# Changing a minibinder against an H-type lectin domain-containing protein

The target was an H-type lectin domain-containing protein from Pleosporales, or possibly one domain of it: MSPRSSSSSQAGSPPEFETPKGATLQVDYAWSKFHNIVSEKDGDKLTAVYIQHFKPKKPQLRIEDATTHAQISTGTINNISIAAECTIYGQQIDIKPLKKWKTAYNYLSTTLSSSGSPVPITWITTSSLKIWDFICIDSTTQAPIAKFSVNWWALKQVGNFHFEQSAATLPKEVRDEVVTVGLTIFYVMYVRMNNPLHLLGAAFAKAGPVEGDARFGGVELEERPDDGTKHKLV

The starting design was a minibinder of 78 residues: MGNPKDLLITLMNALEEFMPALEDDEELKEILRDLKDFIRDFLEEVDDDEDDDEDMLIVYKLFRSVFIKVKEKLKKNQ

Backbone model:
């Protein structure tokens, strides 16, 4: 058996979203205090910017400014449905799976819109044995916005948010939204990945691109679709 | 499969029973102790209604996953 170079083993890897080189936030989990500390990273310097608390009753996630302790946002995790909800400065964001059997999510964002009209944002997950990447993209343009890289087995250092925009140009409201939604999706995935096959959560979630709900709001439709053909496990 | 309250009680007991296996790893012991105390405090405030049942199941799943990570970390330290 002839020796071969060990550096050639990249074949077969899925295409990977390149880690953005802009602003970086480090997420450290304090299990004994049931919160994450989110810190802006500038070289070796860490400055706390958010504290994310976990509470047992909904909304389970509360994110506050690390200096003022004022509430910025909340996140709500559901057990049966794999959809989630966030509020950011009191405005609601509904997060739903893009497809029932995939680990991708989408929602409508006014914050990330250049036109002022809500735009669809997609979060995709990719994983290896150790690292999970949660990739935030504009659904229409496919432009990357941010990447939340998570060390799945870590008990303390959860991971990092990497933004396309530099710390100097990243609007605070964009950072607030990406962190809120990213952490909420992380908890959704944490619950899903500890539920074999992900079947119950996917079966009850409304999946699909975030659109069309406004088109049903004033229309006289026939009776809602019959869901009596499903057989619930008891 | 049992009701969510029973699942949390079972998990709380499992956390306590596992504690000696951590020997002198005080960091991991503190994690398990705090998970147990969180569950105990939560169980004192829940009612047996549908909303509390869902919240209990979510806590159960999250804390079970933390317990699994603690067990895996112990195996790597051996």
């Amino acid at each position: 058996m002839s020796p071969r170079s060990s550096s050639s083993s990249q074949a077969g890897s899925p295409p990977e979203f390149e880690t953005p080189k802009g602003a970086t936030l480090q997420v450290d989990y304090a299990w004994s205090k049931f919160h994450n500390i989110v810190s802006e990273k500038d070289g070796d310097k860490l400055t706390a910017v958010y504290i994310q608390h976990f509470k047992p009753k909904k909304p389970q996630l509360r994110i506050e400014d690390a200096t003022t302790h004022a509430q910025i946002s909340t996140g709500t995790i559901n057990n049966i449905s794999i959809a989630a909800e966030c509020t950011i400065y009191g405005q609601q964001i509904d997060i739903k799976p893009l497809k029932k059997w995939k680990t991708a999510y989408n929602y409508l964002s006014t914050t990330l819109s250049s036109s002022g009209s809500p735009v669809p944002i997609t979060w995709i997950t990719t994983s290896s044995l150790k690292i999970w990447d949660f990739i935030c993209i504009d659904s229409t343009t496919q432009a990357p916005i941010a990447k939340f890289s998570v060390n799945w087995w870590a008990l303390k250092q959860v991971g990092n948010f990497h933004f396309e925009q530099s710390a100097a140009t990243l609007p605070k409201e964009v950072r607030d939204e990406v962190v809120t939604v990213g952490l909420t999706i992380f908890y959704v995935m944490y619950v899903r990945m500890n539920n074999p096959l992900h079947l119950l959560g996917a079966a009850f979630a409304k999946a699909g691109p975030v659109e069309g709900d406004a088109r049903f709001g004033g229309v006289e439709l026939e009776e809602r679709p019959d869901d009596g053909t499903k057989h619930k496990l008891v | 499969m049992g009701n969510p309250k029973d699942l949390l009680i079972t998990l709380m007991n499992a956390l306590e029973e596992f504690m000696p296996a951590l020997e002198d790893d005080e960091e991991l012991k503190e994690i398990l102790r705090d998970l147990k105390d969180f569950i105990r405090d939560f169980l004192e405030e829940v009612d047996d209604d549908e909303d509390d049942d869902e919240d209990m199941l979510i806590v159960y799943k999250l804390f079970r996953s933390v317990f699994i990570k603690v067990k895996e970390k112990l195996k790597k330290n051996q």

The site consisted largely of loops. It presented hydrophobic side chains, including target W31, F34, F54, P56, W152, W153 and L155, together with a helix carrying Y187, Y190 and V191. Target K57, K58 and K156 supplied positive charges, and N79 offered hydrogen bonds.

The binder met this surface with two helices. Helix 2 reached from target K156 across F34 to P56, while helix 3 ran from target K57 past N79 and Y190 to W153. All structures and binding effects here are computed estimates that would need confirming by experiment. Each round began from the running best, initially the starting design.

## Round 1: F38->L and K69->R

Carrying F38->L and K69->R, the binder was predicted to bind far worse than the running best, and both changes were dropped. Binder F38, in helix 2, had rested against target F34, F54 and P56. Binder K69, in helix 3, had hydrogen-bonded to target Y190 and the W152 backbone while touching W153 and L155. The variant could not be placed reliably, so its contacts were unknown, and neither change could be blamed individually.

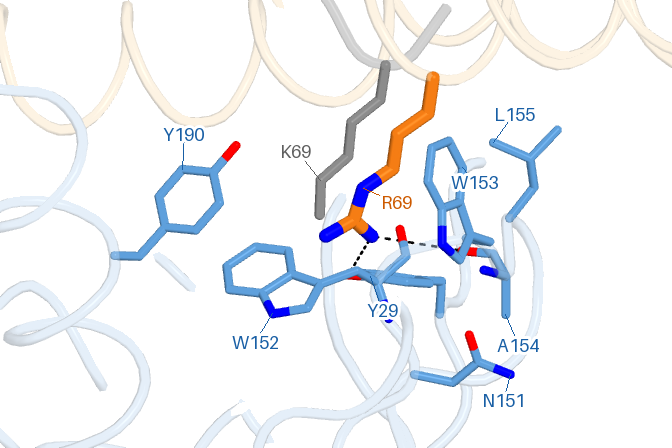
Binder K69->R near target W152, W153, L155 and Y190, with the old side chain gray, the new one orange and target residues blue. Here and below, any dashes link polar atoms that lie close in one sampled model; the description keeps to bonds found in a majority of the models.

## Round 2: E54->D and L57->M

Once E54->D and L57->M were made, the binder was predicted to hold the target more tightly, and it became the running best. Both positions lay in helix 3. The shorter D54 kept the salt bridge to target K58 and still touched N79, although the hydrogen bond to that residue's backbone disappeared. Binder M57 lay against target N79, as leucine had. Meanwhile, binder D55 gained its own salt bridge to target K58. Better charge pairing around that lysine may have helped, but the two changes were never tested separately.

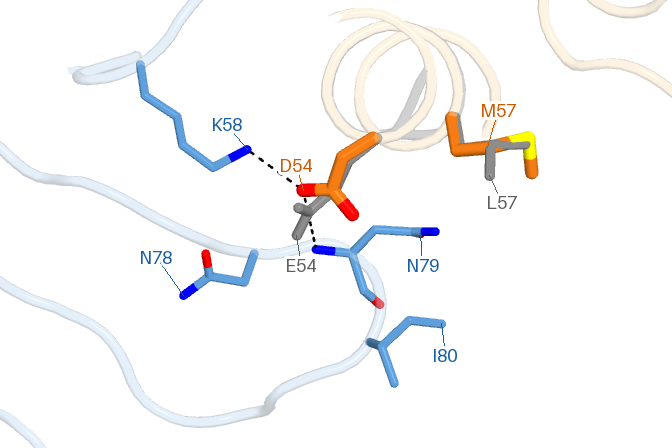
Binder E54->D and L57->M near target K58, N78 and N79, with the old binder laid onto the new pose.

## Round 3: D55->E and F63->L

Taken as a pair, D55->E and F63->L appeared to disfavor predicted binding and were not kept. In helix 3, the longer E55 still touched target K57 but exchanged the salt bridge with K58 for packing and a backbone hydrogen bond. Binder L63 retained phenylalanine's contact with target F34, while binder D34 lost its contact there. Either poorer charge pairing or thinner cover over the target's aromatic ring could have been responsible.

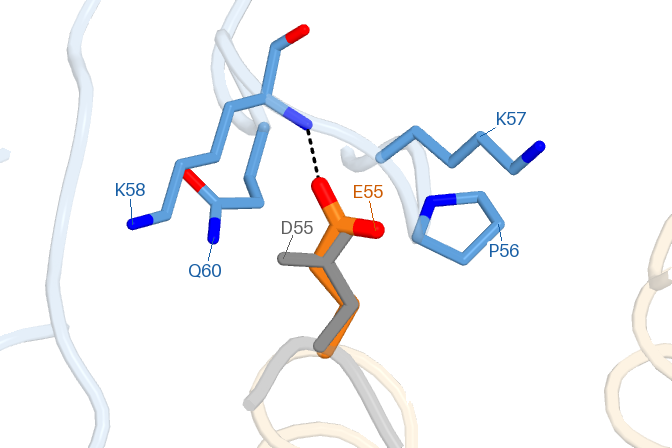
Binder D55->E beside target P56, K57, K58 and Q60.

## Round 4: K61->S

The binder with K61->S was a weaker predicted hit than the running best, so lysine stayed. From helix 3, K61 had hydrogen-bonded to target N79 and lain against V191 and N194. Serine only grazed target N194 and N195, and the salt bridge from binder D55 to target K58 was also lost. Lysine offers a long nonpolar stem with a hydrogen-bonding tip, and serine probably lacked the reach to replace it. A new hydrogen bond from binder S65 to target Y190 evidently did not compensate.

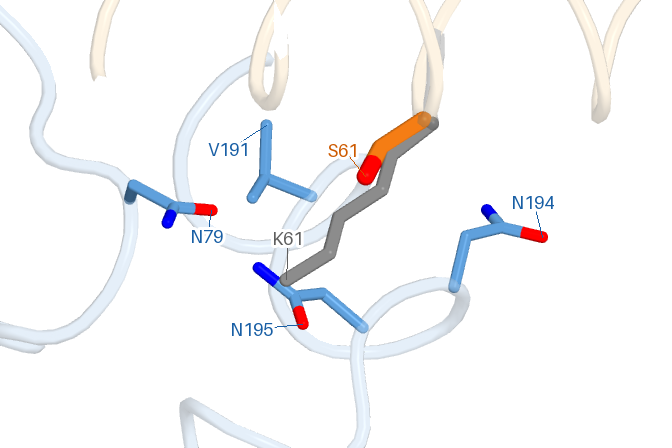
Binder K61->S among target N79, V191, N194 and N195.

## Round 5: K69->I

For K69->I, the computed verdict was a gain, and the change joined D54 and M57 in the running best. Lysine had touched target W152, W153 and Y190 and hydrogen-bonded to the W152 backbone. Isoleucine gave up that bond and the Y190 contact, settling against both tryptophans and target L155. This hydrophobic patch plausibly suited a branched hydrocarbon better than a charged group, which is costly to remove from water.

Helix 2 also adjusted. Binder E30 replaced E27 as the salt-bridge partner of target K156, binder I31 reached that same lysine, and binder D34 gained a hydrogen bond to the backbone of target K33. In helix 3, binder S65 and V70 lost their packing against target Y190 and L155, respectively.

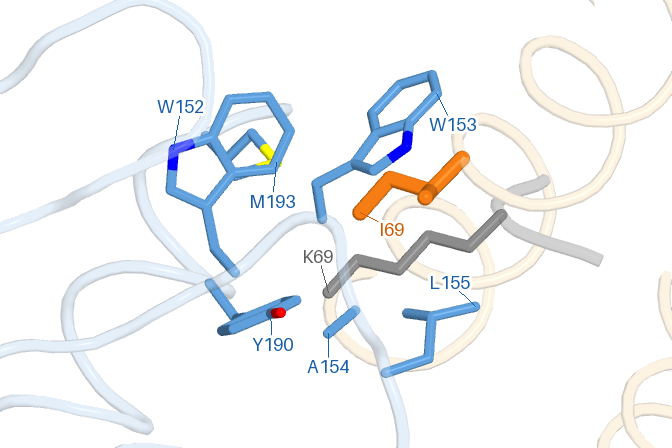
Binder K69->I beside target W152, W153, L155 and Y190.

## Round 6: L7->Y and K61->S

Carrying L7->Y and K61->S, the binder was expected to bind far worse than the running best, and the pair was discarded. Position 7, in helix 1, made no lasting target contact with either side chain. Binder S61 still touched target V191 and N195 but lacked lysine's hydrogen bonds to the side chain and backbone of N79. That loss echoed round 4, although an effect of the bulky tyrosine on the binder's own fold could not be excluded.

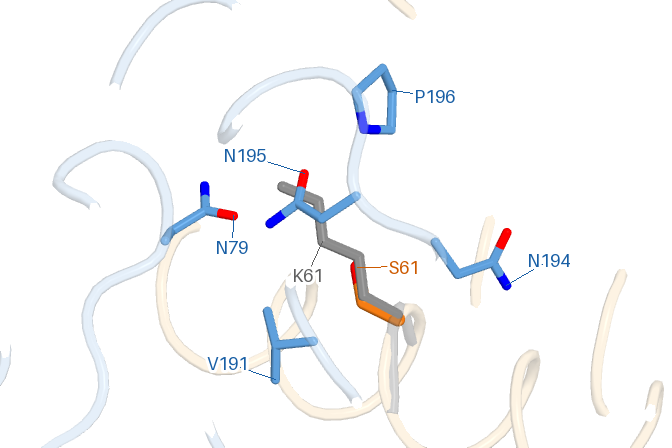
Binder K61->S with target N79, V191 and N195.

## Round 7: K61->S and E72->A

Once K61->S and E72->A were made, the binder was predicted to hold the target far more loosely, and neither was retained. Binder S61 found a hydrogen bond to target N195 but lost N79 and V191. Binder R64 gained a hydrogen bond to target N194, while binder D55 lost its salt bridge to target K58. Farther along helix 3, A72 touched target W153 as glutamate had. The contacts therefore pointed toward position 61 without isolating it.

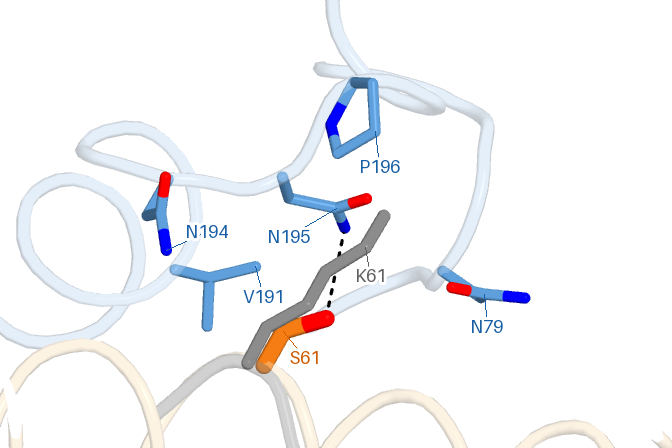
Binder K61->S near target N79, V191, N194 and N195.

## Round 8: I58->V

Taken on its own, I58->V appeared neutral for predicted binding, and the running best kept isoleucine. Both side chains, projecting from helix 3, lay against target I77, N78 and N79. Valine preserves isoleucine's branching with one carbon fewer, so that carbon seemed to contribute little. Binder K76 also came near the like charge of target K130, without an evident net penalty.

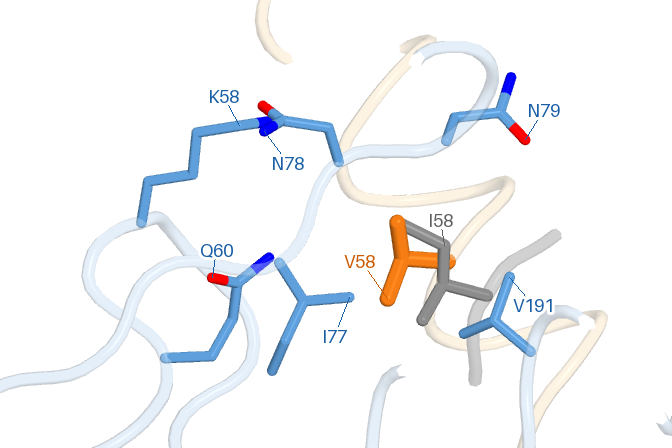
Binder I58->V beside target I77, N78 and N79.

## Round 9: K61->S

The binder with K61->S, now in the I69 background, was a far weaker predicted hit than the running best and was set aside. Serine maintained contact with target V191 and N195, but the hydrogen bonds to N79 vanished. Binder D54 and D55 also lost their salt bridges to target K58. This single change was thus sufficient for a large setback like those of rounds 6 and 7. Binder K61 may have steadied the neighboring charge pairs by holding target N79.

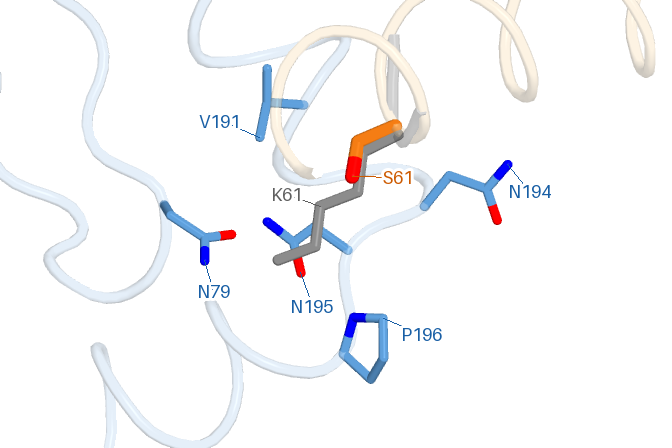
Binder K61->S with target N79, V191, N195 and P196.

## Round 10: F18->L and D34->N

For F18->L and D34->N, the computed verdict was a loss, leaving the running best unchanged. Position 18, in helix 1, had no consistent target contact before or after. In helix 2, D34 had touched target F34 and hydrogen-bonded to the K33 backbone, whereas N34 touched target W31 and bonded to its backbone. The binder shifted on the site, and its E27 took over from E30 in pairing with target K156. Either the new amide or altered packing within the binder could have caused the movement.

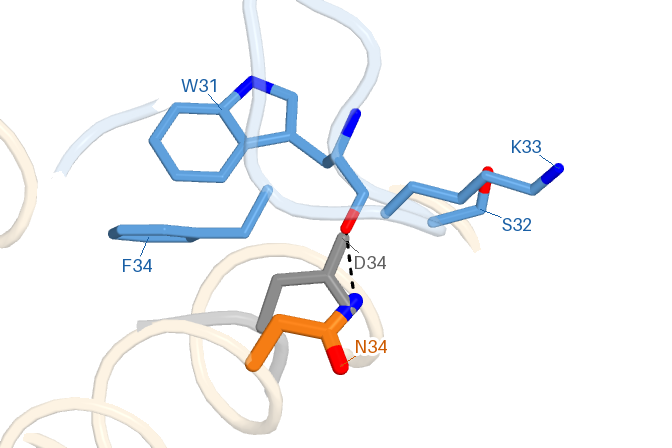
Binder D34->N beside target W31, S32, K33 and F34.

## Round 11: F38->T

Carrying F38->T, the binder was predicted to bind far worse than the running best, so phenylalanine remained. Its ring had spanned target F34, F54 and P56, and with threonine no dependable arrangement of the complex emerged. This change isolated the importance of binder position 38. A small, partly polar side chain probably could not cover the broad hydrophobic surface formed by those target rings.

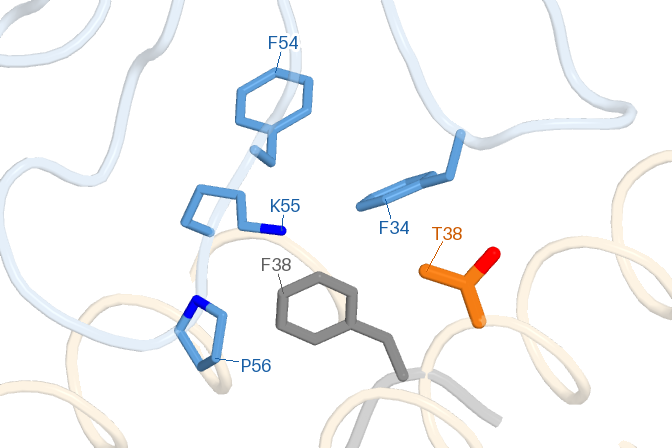
Binder F38->T near target F34, F54 and P56.

## Round 12: I58->V and E72->A

Once I58->V and E72->A were made, the binder was expected to hold the target about as before, and the pair was not carried forward. Binder V58 still met target I77, N78 and N79, and binder A72 still met target W153. Helix 2 lost its links to target K156 and the K33 backbone with little apparent cost. Glutamate therefore seemed dispensable at position 72, at least alongside V58.

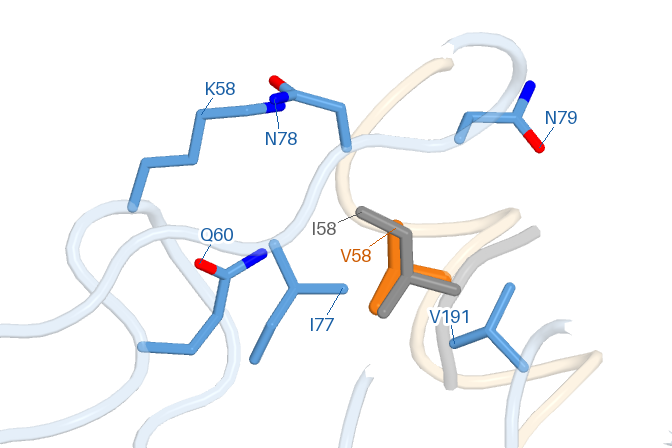
Binder I58->V with target I77, N78, N79 and V191.

## Round 13: A14->I and K73->Y

Taken together, A14->I and K73->Y appeared to disfavor predicted binding strongly, and both were dropped. Binder A14, in helix 1, had made no stable target contact. Binder K73, in helix 3, had lain along target W153 and L155 and hydrogen-bonded to the W153 backbone. The variant's placement was too uncertain to reveal new contacts. Crowding within the binder and a poor fit for tyrosine both remained possible.

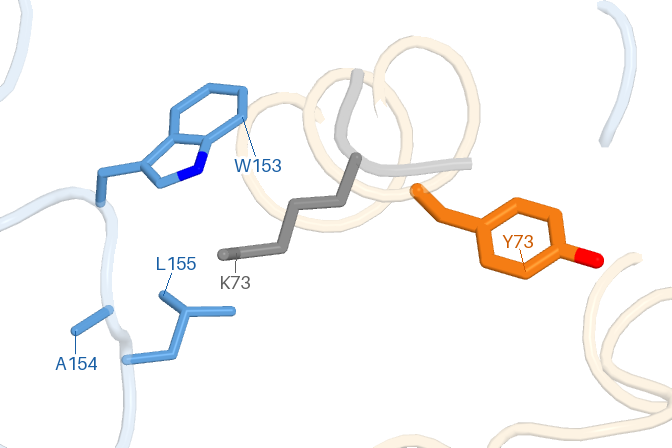
Binder K73->Y near target W153, A154 and L155, with the variant laid onto the earlier design's pose.

## Round 14: F38->Y and I69->V

The binder with F38->Y and I69->V was a far weaker predicted hit than the running best and was discarded. Binder Y38 kept the contacts with target F34, F54 and P56 and added a hydrogen bond to the F54 backbone. Binder V69 retained target W153 and L155 but no longer reached W152. Burying a hydroxyl or shrinking the hydrophobic contact might have been costly, but these modest differences did not clearly explain so large a loss.

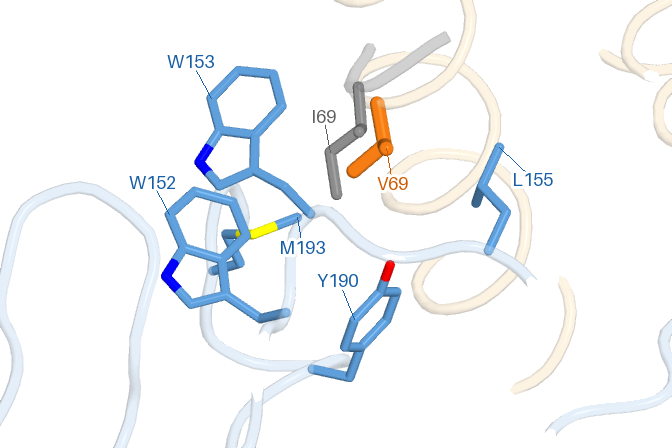
Binder I69->V beside target W152, W153 and L155.

## Round 15: D34->N

For D34->N alone, the computed verdict was a large loss, and aspartate stayed. Asparagine still touched target F34 but lost the hydrogen bond to the K33 backbone. The binder shifted again, separating its E30 and I31 from target K156 and its K61 from target V191. The carboxylate may have helped position helix 2, although round 12 had lost the same hydrogen bond harmlessly. The contacts did not explain why the setback was milder alongside F18->L.

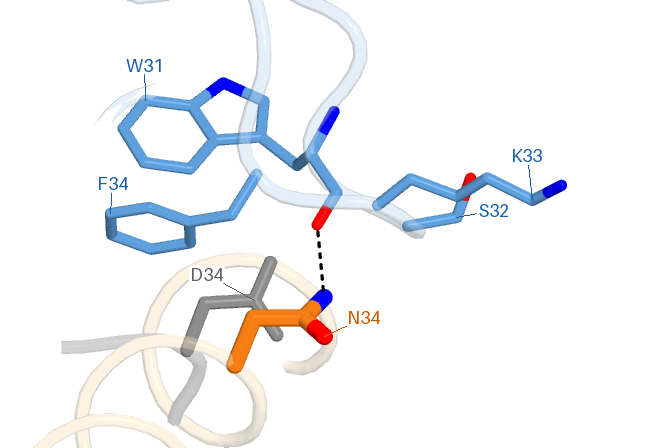
Binder D34->N with target W31, S32, K33 and F34.

## Round 16: F38->S and K76->F

Carrying F38->S and K76->F, the binder was predicted to bind far worse than the running best, and neither change was kept. Serine removed the ring that had covered target F34, F54 and P56, while phenylalanine replaced a helix 3 lysine that had touched target W153. No trustworthy bound structure resulted. Round 11 made the missing ring a likely cause, leaving the effect of K76->F unknown.

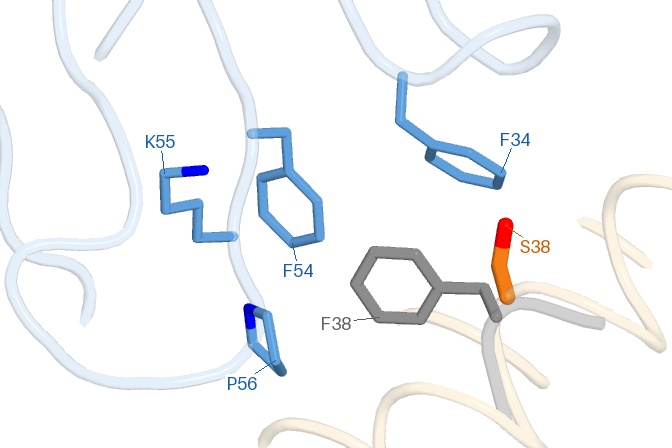
Binder F38->S near target F34, F54 and P56, with the variant superimposed on the earlier design's pose.

## Round 17: M1->L and R64->F

Once M1->L and R64->F were made, the binder was predicted to hold the target far more loosely, so the running best stood. Binder M1, in the terminal loop, had lacked a regular target partner, whereas R64, in helix 3, had rested against target F216. Two phenylalanines can pack well together, but the variant had no well-defined position on the target. The cause could not be assigned to either change.

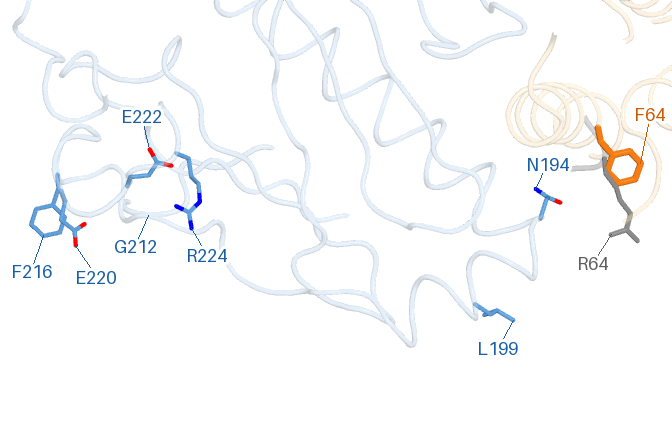
Binder R64->F near target N194, F216, E220 and E222.

## Round 18: I31->N

Taken on its own, I31->N appeared to disfavor predicted binding strongly and was not retained. From helix 2, isoleucine had pressed against target L155 and K156. The asparagine variant could not be positioned with confidence. A polar amide was probably a poor partner for the leucine and the lysine's hydrocarbon stem.

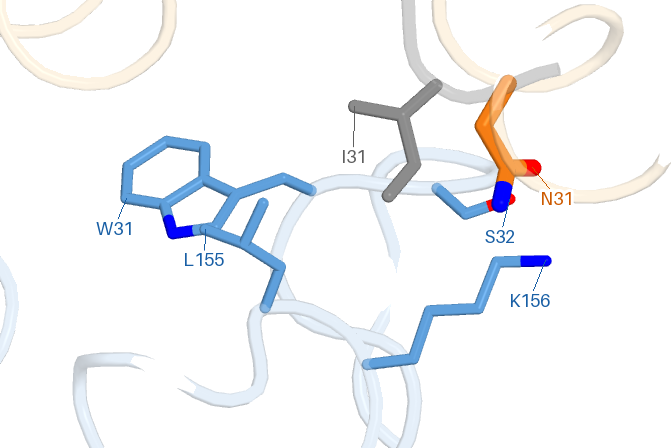
Binder I31->N near target W31, L155 and K156, with the variant laid onto the earlier design's pose.

## The design with E54->D, L57->M and K69->I

The overall best was the design from round 5: MGNPKDLLITLMNALEEFMPALEDDEELKEILRDLKDFIRDFLEEVDDDEDDDDDMMIVYKLFRSVFIIVKEKLKKNQ

It was predicted to bind far better than the starting design, and its interface was modelled with confidence.

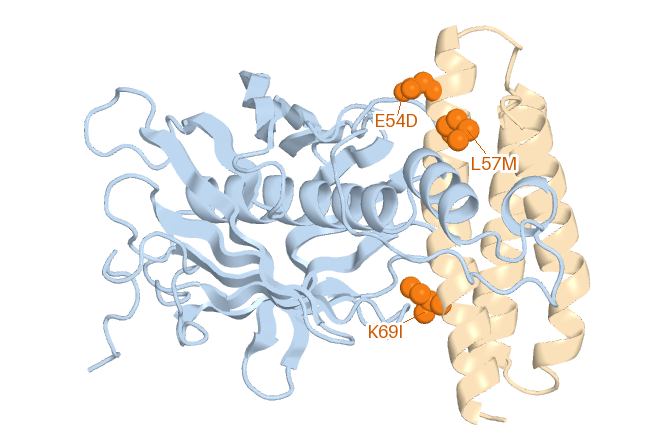
The whole final complex, with the target pale blue, the binder pale orange and the changed side chains D54, M57 and I69 as orange spheres.

## What this target wanted from a binder

The predictions favored hydrophobic side chains over the target's aromatic and nonpolar patches. Single changes supported phenylalanine at binder position 38 against target F34, F54 and P56, isoleucine at 31 against target L155, and isoleucine at 69 against target W152, W153 and L155. Binder L62 and V66 covered target W31 and Y190 but were never varied.

Among polar contacts, the predictions favored a long hydrogen-bond donor, lysine, at binder position 61 to reach target N79, and aspartate over asparagine at binder position 34. The best design also set the acidic D52, D54 and D55 against target K57 and K58, with binder M57 beside target N79, although their separate contributions were unresolved.

Binder position 58 tolerated valine, alone or with alanine at 72. The predictions argued against small polar residues at binder positions 38 and 61 and against asparagine at 31 or 34. They also counselled caution with conservative substitutions, since both D55->E with F63->L and F38->Y with I69->V preserved most contacts yet weakened predicted binding.